The target was a bacterial protease, with this sequence: MKTALILFADGSEELEAVTVINLLRRGGVTVVFAGLHEGPLRGSRGTVLVPDTTLDDVLDHDYDMVVLPGGQPGTNNLKTDARVLKLVRRMHEADKYVTAICAAPSVLATAGLLDGKHATSFPGSLDPFPKVLREPLAVVEDGKLITSRGPGTAMDFALTLVERLVGHAKRMEVEDGLVR

The starting binder was a nanobody, numbered sequentially along its chain: QVQLVESGGGSVQAGGSLRLSCAASGNVSTILTFGWFRQAPGKEREGVAALRVIGSKTYYADSVKGRFTVSLDNAKNTVYLQMNSLKPEDTALYYCAASERFLKSRWSQPGLYDYWGQGTQVTVSA

Computed backbone of the complex, before any changes:
Amino acid sequence: MKTALILFADGSEELEAVTVINLLRRGGVTVVFAGLHEGPLRGSRGTVLVPDTTLDDVLDHDYDMVVLPGGQPGTNNLKTDARVLKLVRRMHEADKYVTAICAAPSVLATAGLLDGKHATSFPGSLDPFPKVLREPLAVVEDGKLITSRGPGTAMDFALTLVERLVGHAKRMEVEDGLVR
Amino acid sequence: QVQLVESGGGSVQAGGSLRLSCAASGNVSTILTFGWFRQAPGKEREGVAALRVIGSKTYYADSVKGRFTVSLDNAKNTVYLQMNSLKPEDTALYYCAASERFLKSRWSQPGLYDYWGQGTQVTVSA
């Protein structure tokens, strides 16, 4: 059984979060959708989502993968939350997948995980981090650090996550079911 | 859909031990909480223990704390209930249940569980 934790803050990009949740679940991954606080959260485009639980409830467990959606102010809310920074550092040190899309790779950079690593992001989001080896690809993998650019690359990102957690054959099965 | 099959029930003298097993099959990745329930004749079904699949949280009814332990073997998709120091009052039909919800304080509410096994009888004699 493979497990993934998807975090969500007020102002997180709901298309990116839901795309990752949906495709990982299609891939047979056990997905926990956790908010930074109790109750409903409003995404960057106004959609109200109710996560499965809160970060506090799940913070001390190891996952096979953590996923950070982008959006603003969602990325800033993730970036300034010490629990989020502690979690991504711990998972990286434990050789687990640590992943982010859109503006959210800047959270990984703030945590000190991207220095000297290949990564991508929403244009401009990694400008404050000159030690990051930026790549203009839809999805960039450097070991178990996986990053992507934005809503338009969310399905490519999620399919890559499926492939790394549960294998190429399952990735192909999930992709076939998307009718694209 | 998820199927749950319990095993390991039986008869034991007071003070003895039993281990119940619950094998889960089907679309098991949708399950976030497993629960054990029991029902004695003439009584309502009551929560015994529960386990969240992710994050090491377990829950126990006060009547079984310190005696019963719930655990999960992810490789086998099997939930266990280790029952030690059994008492005649533990005599009941024991059910495995599963929920697609991430349950917390309401872990003992049967209505929050989506899938149920058929039950396994535990009989504890004096």

Every structure and binding effect described here was computed, not measured.

## Step 1: Positions 31, 53, 55 and 102

The binder received leucine in place of Ile31, alanine in place of Val53, lysine in place of Gly55 and methionine in place of Phe102. On the target, Ile31 had grazed Thr30 and Gly55 had grazed His61, while Val53 had rested on Met1 and Phe102 on Asp52, Thr53 and Val58.

Scoring these edits suggested much poorer binding, so the starting design remained the template, the design to build on. No reliable pose emerged, perhaps because alanine and methionine fitted less well than valine and a flat ring.

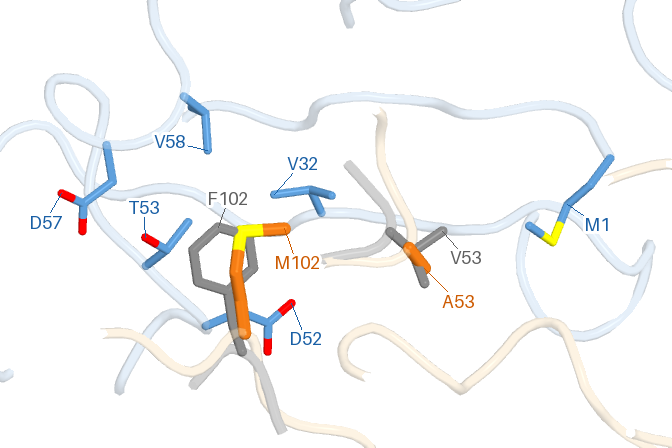
Methionine in place of Phe102 and alanine in place of Val53, with old side chains gray, new ones orange and target residues, including Met1, Asp52 and Val58, blue. In every panel, a dashed line is a polar contact in that particular model; the text follows the consensus of the predictions, so the two can differ.

## Step 2: Positions 32, 54, 56 and 102

Next came alanine in place of Leu32, serine in place of Ile54, glycine in place of Ser56 and tyrosine in place of Phe102. Alongside Phe102's contacts, Ile54 had covered target Thr3, Thr30, Val32, His61 and Tyr63. Leu32 had only brushed the target, and Ser56 had no regular partner.

Should these edits be adopted, the prediction ran, the target would be held far more weakly. The template stayed. The variant had no convincing placement, possibly because small, polar serine could not replace isoleucine's packing.

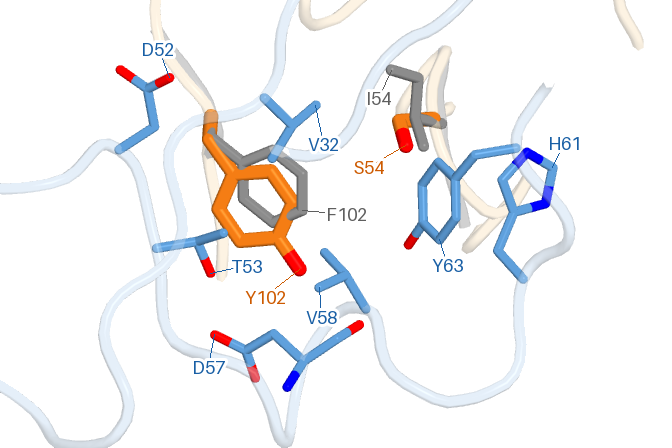
Serine in place of Ile54 and tyrosine in place of Phe102, overlaid on the template's pose near target Val32, Val58 and Tyr63.

## Step 3: Position 29

This step put asparagine in place of Ser29, a CDR1 residue that had lain against target Gly28 and made a backbone hydrogen bond with target Thr30.

After this edit, the binder was predicted to hold on more tightly, and it became the template. Asn29 hydrogen-bonded to the backbone of target Arg25 and Val29 and nestled against Gly28 and Val29, while binder Leu32 settled onto target Asp52. The amide probably reached backbone groups that serine could not.

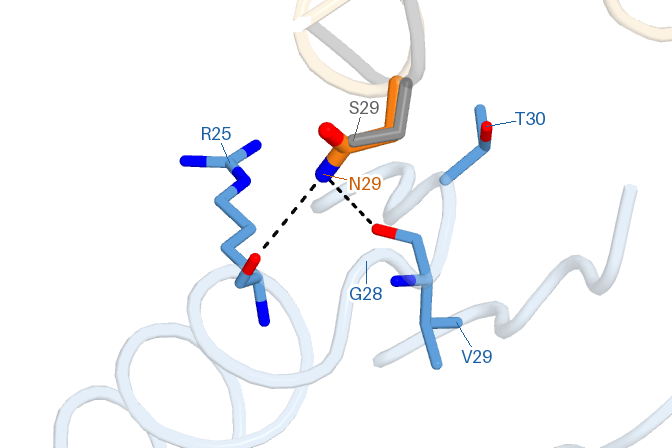
Asparagine in place of Ser29, beside target Arg25, Gly28, Val29 and Thr30.

## Step 4: Positions 29, 52, 56 and 102

The edits were proline in place of Asn29, tyrosine in place of Arg52, glycine in place of Ser56 and tryptophan in place of Phe102. Asn29 had bonded to the target's backbone, Arg52 had skimmed its Asp57 and His61, and Ser56 its His61. Phe102 had lain across target Val32, Asp52, Thr53, Asp57 and Val58.

As a result, predicted affinity fell steeply, and the edits were discarded. No trustworthy complex appeared. Proline cannot donate hydrogen bonds, which may have mattered, but so may tryptophan's bulk.

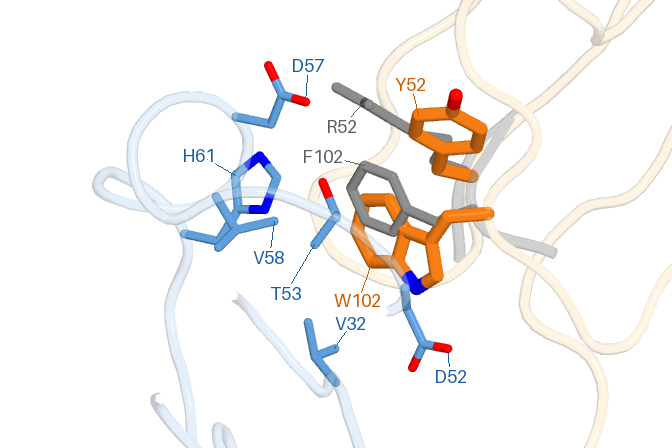
Tryptophan in place of Phe102 and tyrosine in place of Arg52, near target Asp57, Val58 and His61.

## Step 5: Positions 29, 32, 54 and 55

Here the binder took tyrosine in place of Asn29, valine in place of Leu32, asparagine in place of Ile54 and threonine in place of Gly55. The old residues had met, respectively, the target's backbone around Val29, its Asp52, its Val32 and Tyr63 patch and, faintly, its His61.

Once these were introduced, the design became a far weaker binder in the prediction and was dropped. Its position was uncertain. Losing Asn29's bonds and making position 54 polar were both plausible causes.

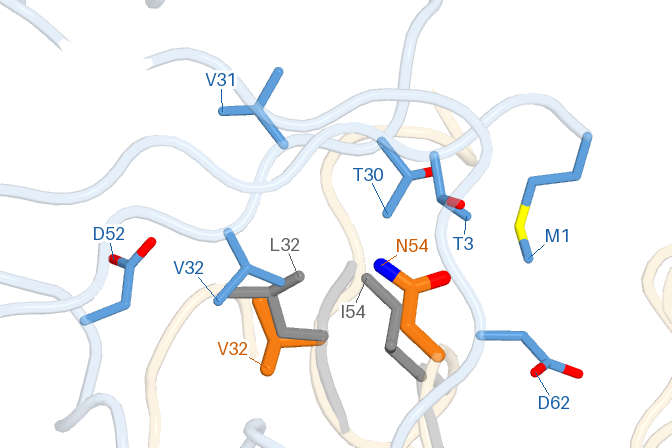
Asparagine in place of Ile54 and valine in place of Leu32, overlaid on the template's pose near target Thr3, Val32 and Asp52.

## Step 6: Position 29

The only edit was glycine in place of Asn29, the binder's link to the backbone of target Arg25 and Val29.

Scoring it suggested much poorer binding, and asparagine stayed. No dependable pose remained. Glycine removed the amide and probably loosened the loop, which could explain why it fared badly where serine had sufficed for a pose.

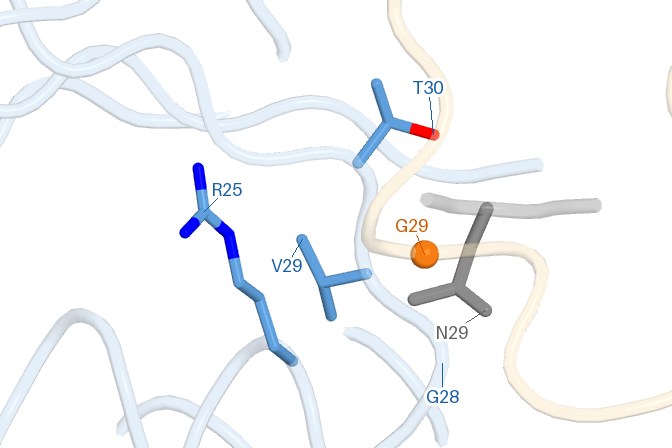
Glycine in place of Asn29, beside target Arg25, Gly28 and Val29.

## Step 7: Position 112

In CDR3 came glutamate in place of Leu112, which had made no lasting contact with the target.

Were this edit adopted, the target would be expected to be held about equally tightly, so the template stood. Glu112 found no target partner either. Binder Arg52 gained a salt bridge to target Asp57, apparently without net benefit.

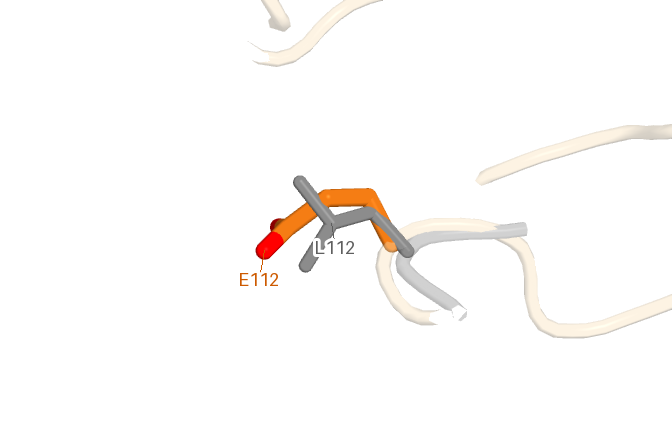
Glutamate in place of Leu112, with no target residue close enough to draw.

## Step 8: Positions 29, 32, 102 and 104

This step combined phenylalanine in place of Asn29, tyrosine in place of Leu32, leucine in place of Phe102 and valine in place of Lys104. Asn29 had bonded to the target's backbone, Leu32 and Phe102 had shared its Asp52, and Lys104 had formed salt bridges with its Glu38 and Asp57.

After these edits, the modelled binder held on far more loosely than the template, which was kept. No clear arrangement emerged. Giving up hydrogen bonds, ring packing and charge pairing together was probably too much.

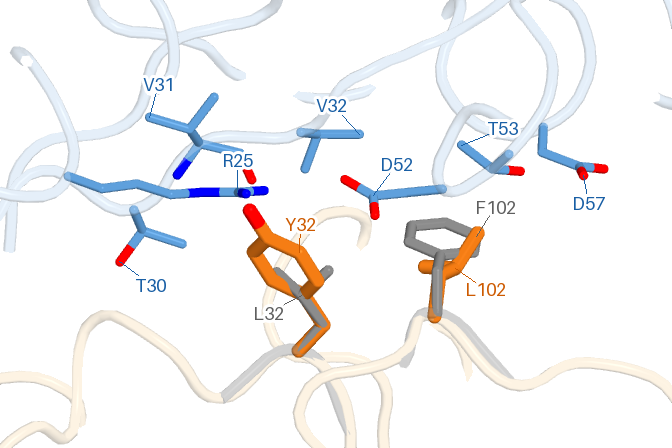
Leucine in place of Phe102 and tyrosine in place of Leu32, overlaid on the template's pose near target Val32, Asp52 and Thr53.

## Step 9: Positions 32, 52, 56 and 102

Now came isoleucine in place of Leu32, leucine in place of Arg52, asparagine in place of Ser56 and tyrosine in place of Phe102. Leu32 had leaned on target Asp52, Arg52 and Ser56 had grazed target His61, and Phe102 had covered the patch around target Val58.

As a result, computed affinity dropped sharply, and the template was unchanged. The binder could not be placed reliably even with Asn29 intact, so that residue alone seemed insufficient.

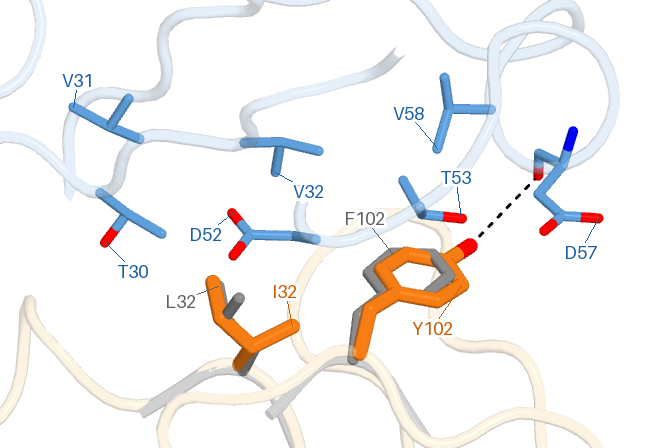
Tyrosine in place of Phe102 and isoleucine in place of Leu32, near target Val32, Asp52 and Val58.

## Step 10: Positions 30 and 102

The binder took leucine in place of Thr30, which had no steady partner, and tyrosine in place of Phe102, which had contacted target Val32, Asp52, Thr53, Asp57 and Val58.

Once both were introduced, the design became a tighter predicted binder and the new template. Leu30 lay against target Arg25. Tyr102 kept the packing with target Asp52, Thr53 and Val58 and hydrogen-bonded to the backbone of Asp57. Either edit could have supplied the gain. Tyrosine was tolerated here, suggesting that the losses in steps 2 and 9 involved its companion edits.

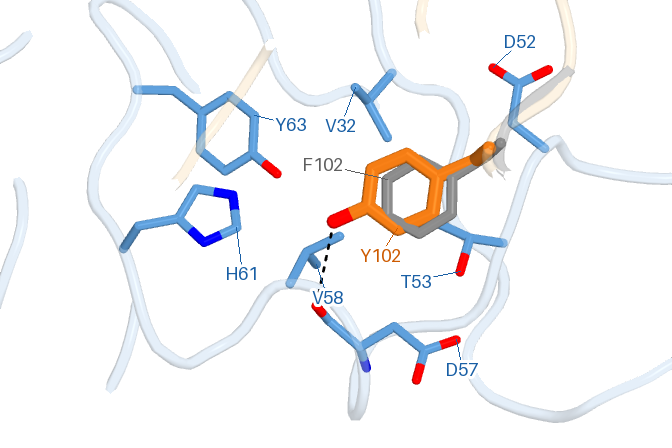
Tyrosine in place of Phe102, among target Asp52, Thr53, Asp57 and Val58.

## Step 11: Position 29

This edit put glutamine in place of Asn29, adding a methylene to the side chain that had bonded to the backbone of target Arg25 and Val29.

Scoring it pointed to much poorer binding, and the template kept asparagine. Gln29 still touched target Gly28 and Val29 and bonded to Arg25, but the bond to Val29 was gone. The site apparently needed the amide at asparagine's reach.

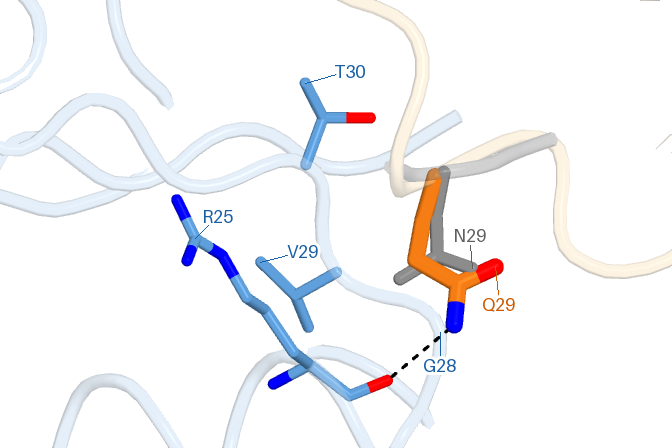
Glutamine in place of Asn29, beside target Arg25, Gly28 and Val29.

## Step 12: Positions 34, 54, 100 and 112

The edits were tyrosine in place of Phe34, valine in place of Ile54, leucine in place of Glu100 and glutamate in place of Leu112. Ile54 had rested on target Thr3, Thr30, His61 and Tyr63, and Glu100 had just reached target Asp52. The others had no stable contacts.

Should this set be adopted, the calculation indicated, the target would be held more tightly, and it was carried forward. Val54 sat against target Val32 and Tyr63, Leu100 only grazed Asp52, and Tyr34 and Glu112 stayed clear. Binder Arg52 gained a salt bridge to target Asp57, while binder Lys104 lost its bridge to target Glu38.

Valine's fit may have helped, as may removing a negative charge near target Asp52, but neither was tested alone. Glu112 and the Arg52 bridge had brought no gain in step 7.

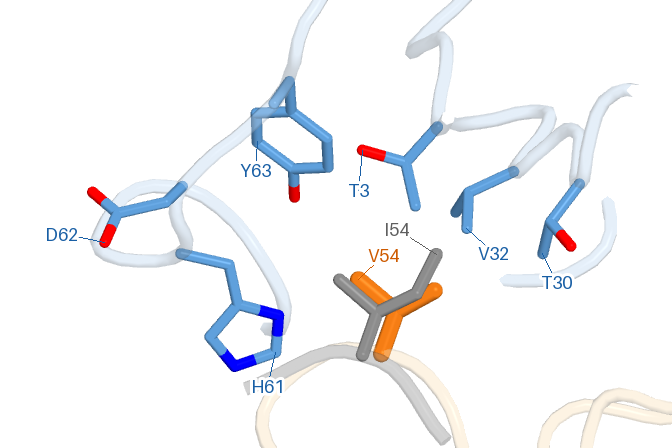
Valine in place of Ile54, near target Val32, His61 and Tyr63.

## Step 13: Positions 111 and 114

Next were glutamate in place of Gly111 and asparagine in place of Asp114, both CDR3 positions without persistent target contacts.

With these edits, predicted affinity held about level, and the template stayed. Neither new residue engaged the target, which probably explained the indifference.

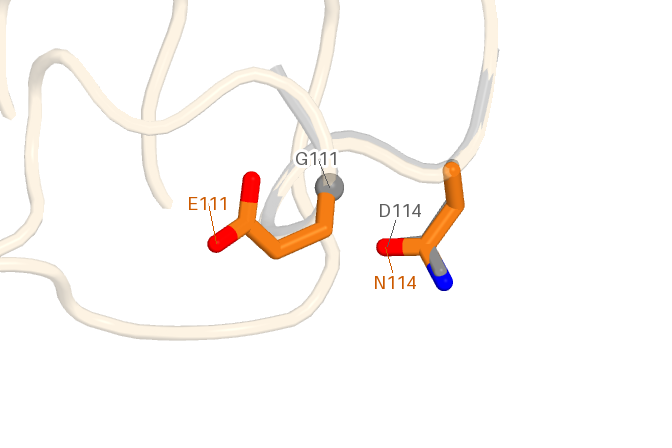
Glutamate in place of Gly111 and asparagine in place of Asp114, with no target residue near enough to show.

## Step 14: Position 105

The binder received lysine in place of Ser105, which had no regular partner on the target.

Once lysine was introduced, the modelled binder became neither noticeably tighter nor weaker, and serine was retained. The added charge apparently found no acidic target residue to pair with.

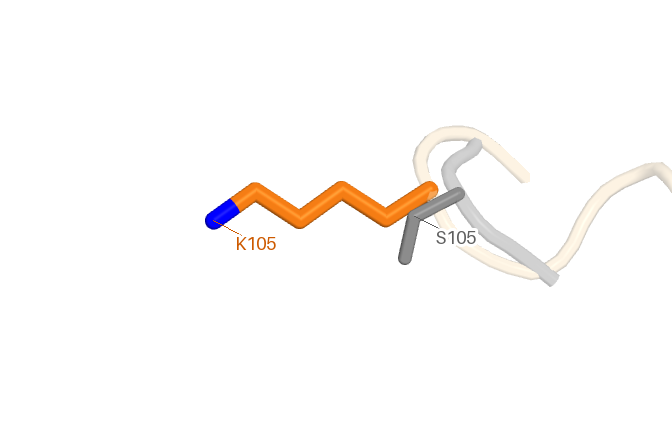
Lysine in place of Ser105, with no target residue within drawing range.

## Step 15: Position 31

Back in CDR1 came valine in place of Ile31, which had no sustained target contact in this template.

Scoring the edit suggested essentially unchanged binding, so isoleucine remained. Valine also stayed off the target, so the missing carbon presumably cost no interface packing.

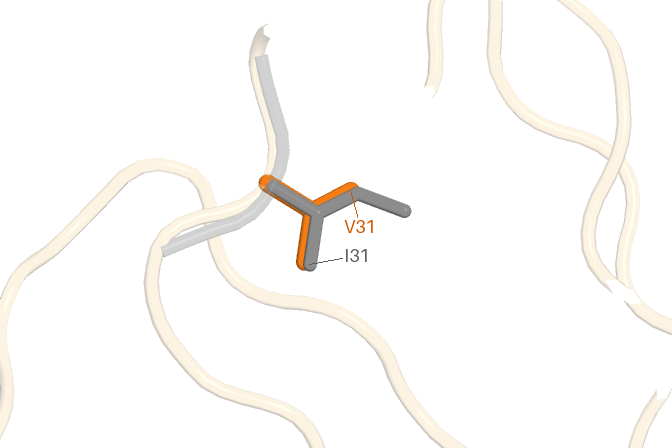
Valine in place of Ile31, with no target residue close enough to appear.

## Step 16: Positions 29 and 104

This step paired leucine in place of Asn29 with histidine in place of Lys104. Asn29 had bonded to the backbone of target Arg25 and Val29, whereas Lys104 by now only brushed target Asp57.

Were the pair adopted, the predicted hold on the target would be far weaker, so it was set aside. No credible pose was found. Leucine resembles asparagine in size but lacks its amide, making it the likelier cause, though histidine could not be cleared.

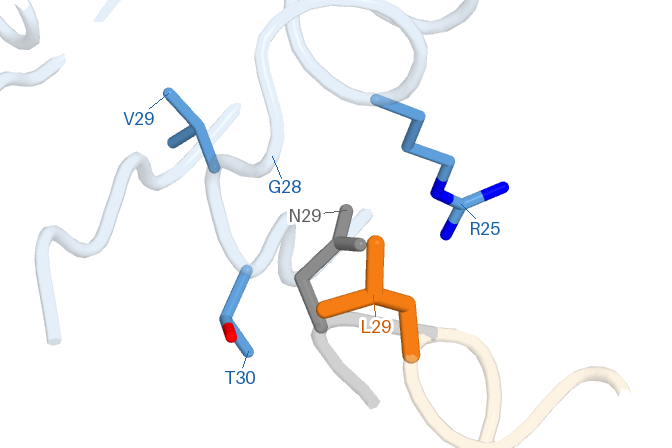
Leucine in place of Asn29, beside target Arg25, Gly28 and Val29.

## Step 17: Positions 29, 32, 52 and 102

The binder took arginine in place of Asn29, proline in place of Leu32, glutamine in place of Arg52 and leucine in place of Tyr102. On the target, Asn29 had gripped the backbone, Leu32 had met Asp52 and Arg52 had paired with Asp57. Tyr102 had covered Asp52, Thr53 and Val58, its hydrogen bond now going to His61.

After these edits, the binder was expected to hold on far more loosely than the template, and they were rejected. Its placement was unresolved, plausibly because contacts in every CDR were disturbed together.

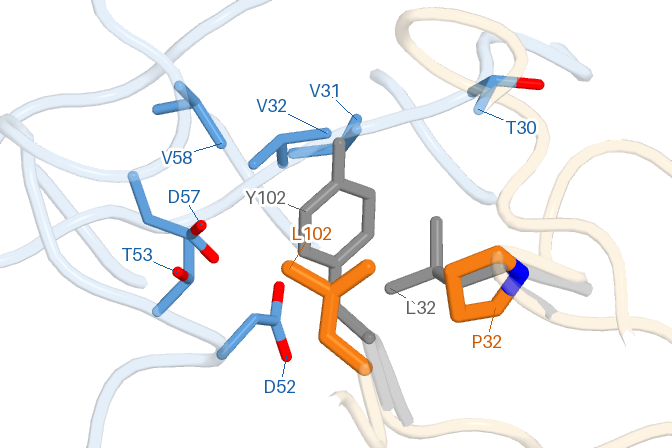
Leucine in place of Tyr102 and proline in place of Leu32, overlaid on the template's pose near target Asp52, Thr53 and Val58.

## What the target wanted

The best design came from step 12 and was predicted to bind far better than the start, with a confidently modelled interface: QVQLVESGGGSVQAGGSLRLSCAASGNVNLILTYGWFRQAPGKEREGVAALRVVGSKTYYADSVKGRFTVSLDNAKNTVYLQMNSLKPEDTALYYCAASLRYLKSRWSQPGEYDYWGQGTQVTVSA

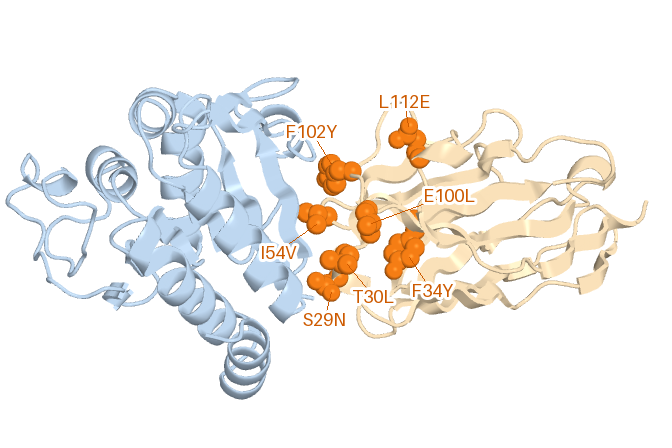
The whole final complex, with the target pale blue, the binder pale orange and side chains that differ from the start as orange spheres.

The predictions most clearly favored asparagine at binder position 29, where its short amide met the backbone of target Arg25 and Val29.

The other preferences rested on combined edits and modelled contacts. They favored tyrosine at 102, offering a ring to target Asp52, Thr53 and Val58 along with a hydroxyl, and a branched hydrophobic residue at 54 against target Val32 and Tyr63. Leucines at 30 and 32 met target Arg25 and Asp52, binder Val53 and Asn74 rested on target Met1, and binder Arg52 paired with target Asp57, though that bridge showed no benefit by itself.

Binder positions 31, 105, 111, 112 and 114 tolerated the separate edits or small combinations tried there. The predictions argued against removing or lengthening the amide at 29, and against replacing several of the main contact residues at once.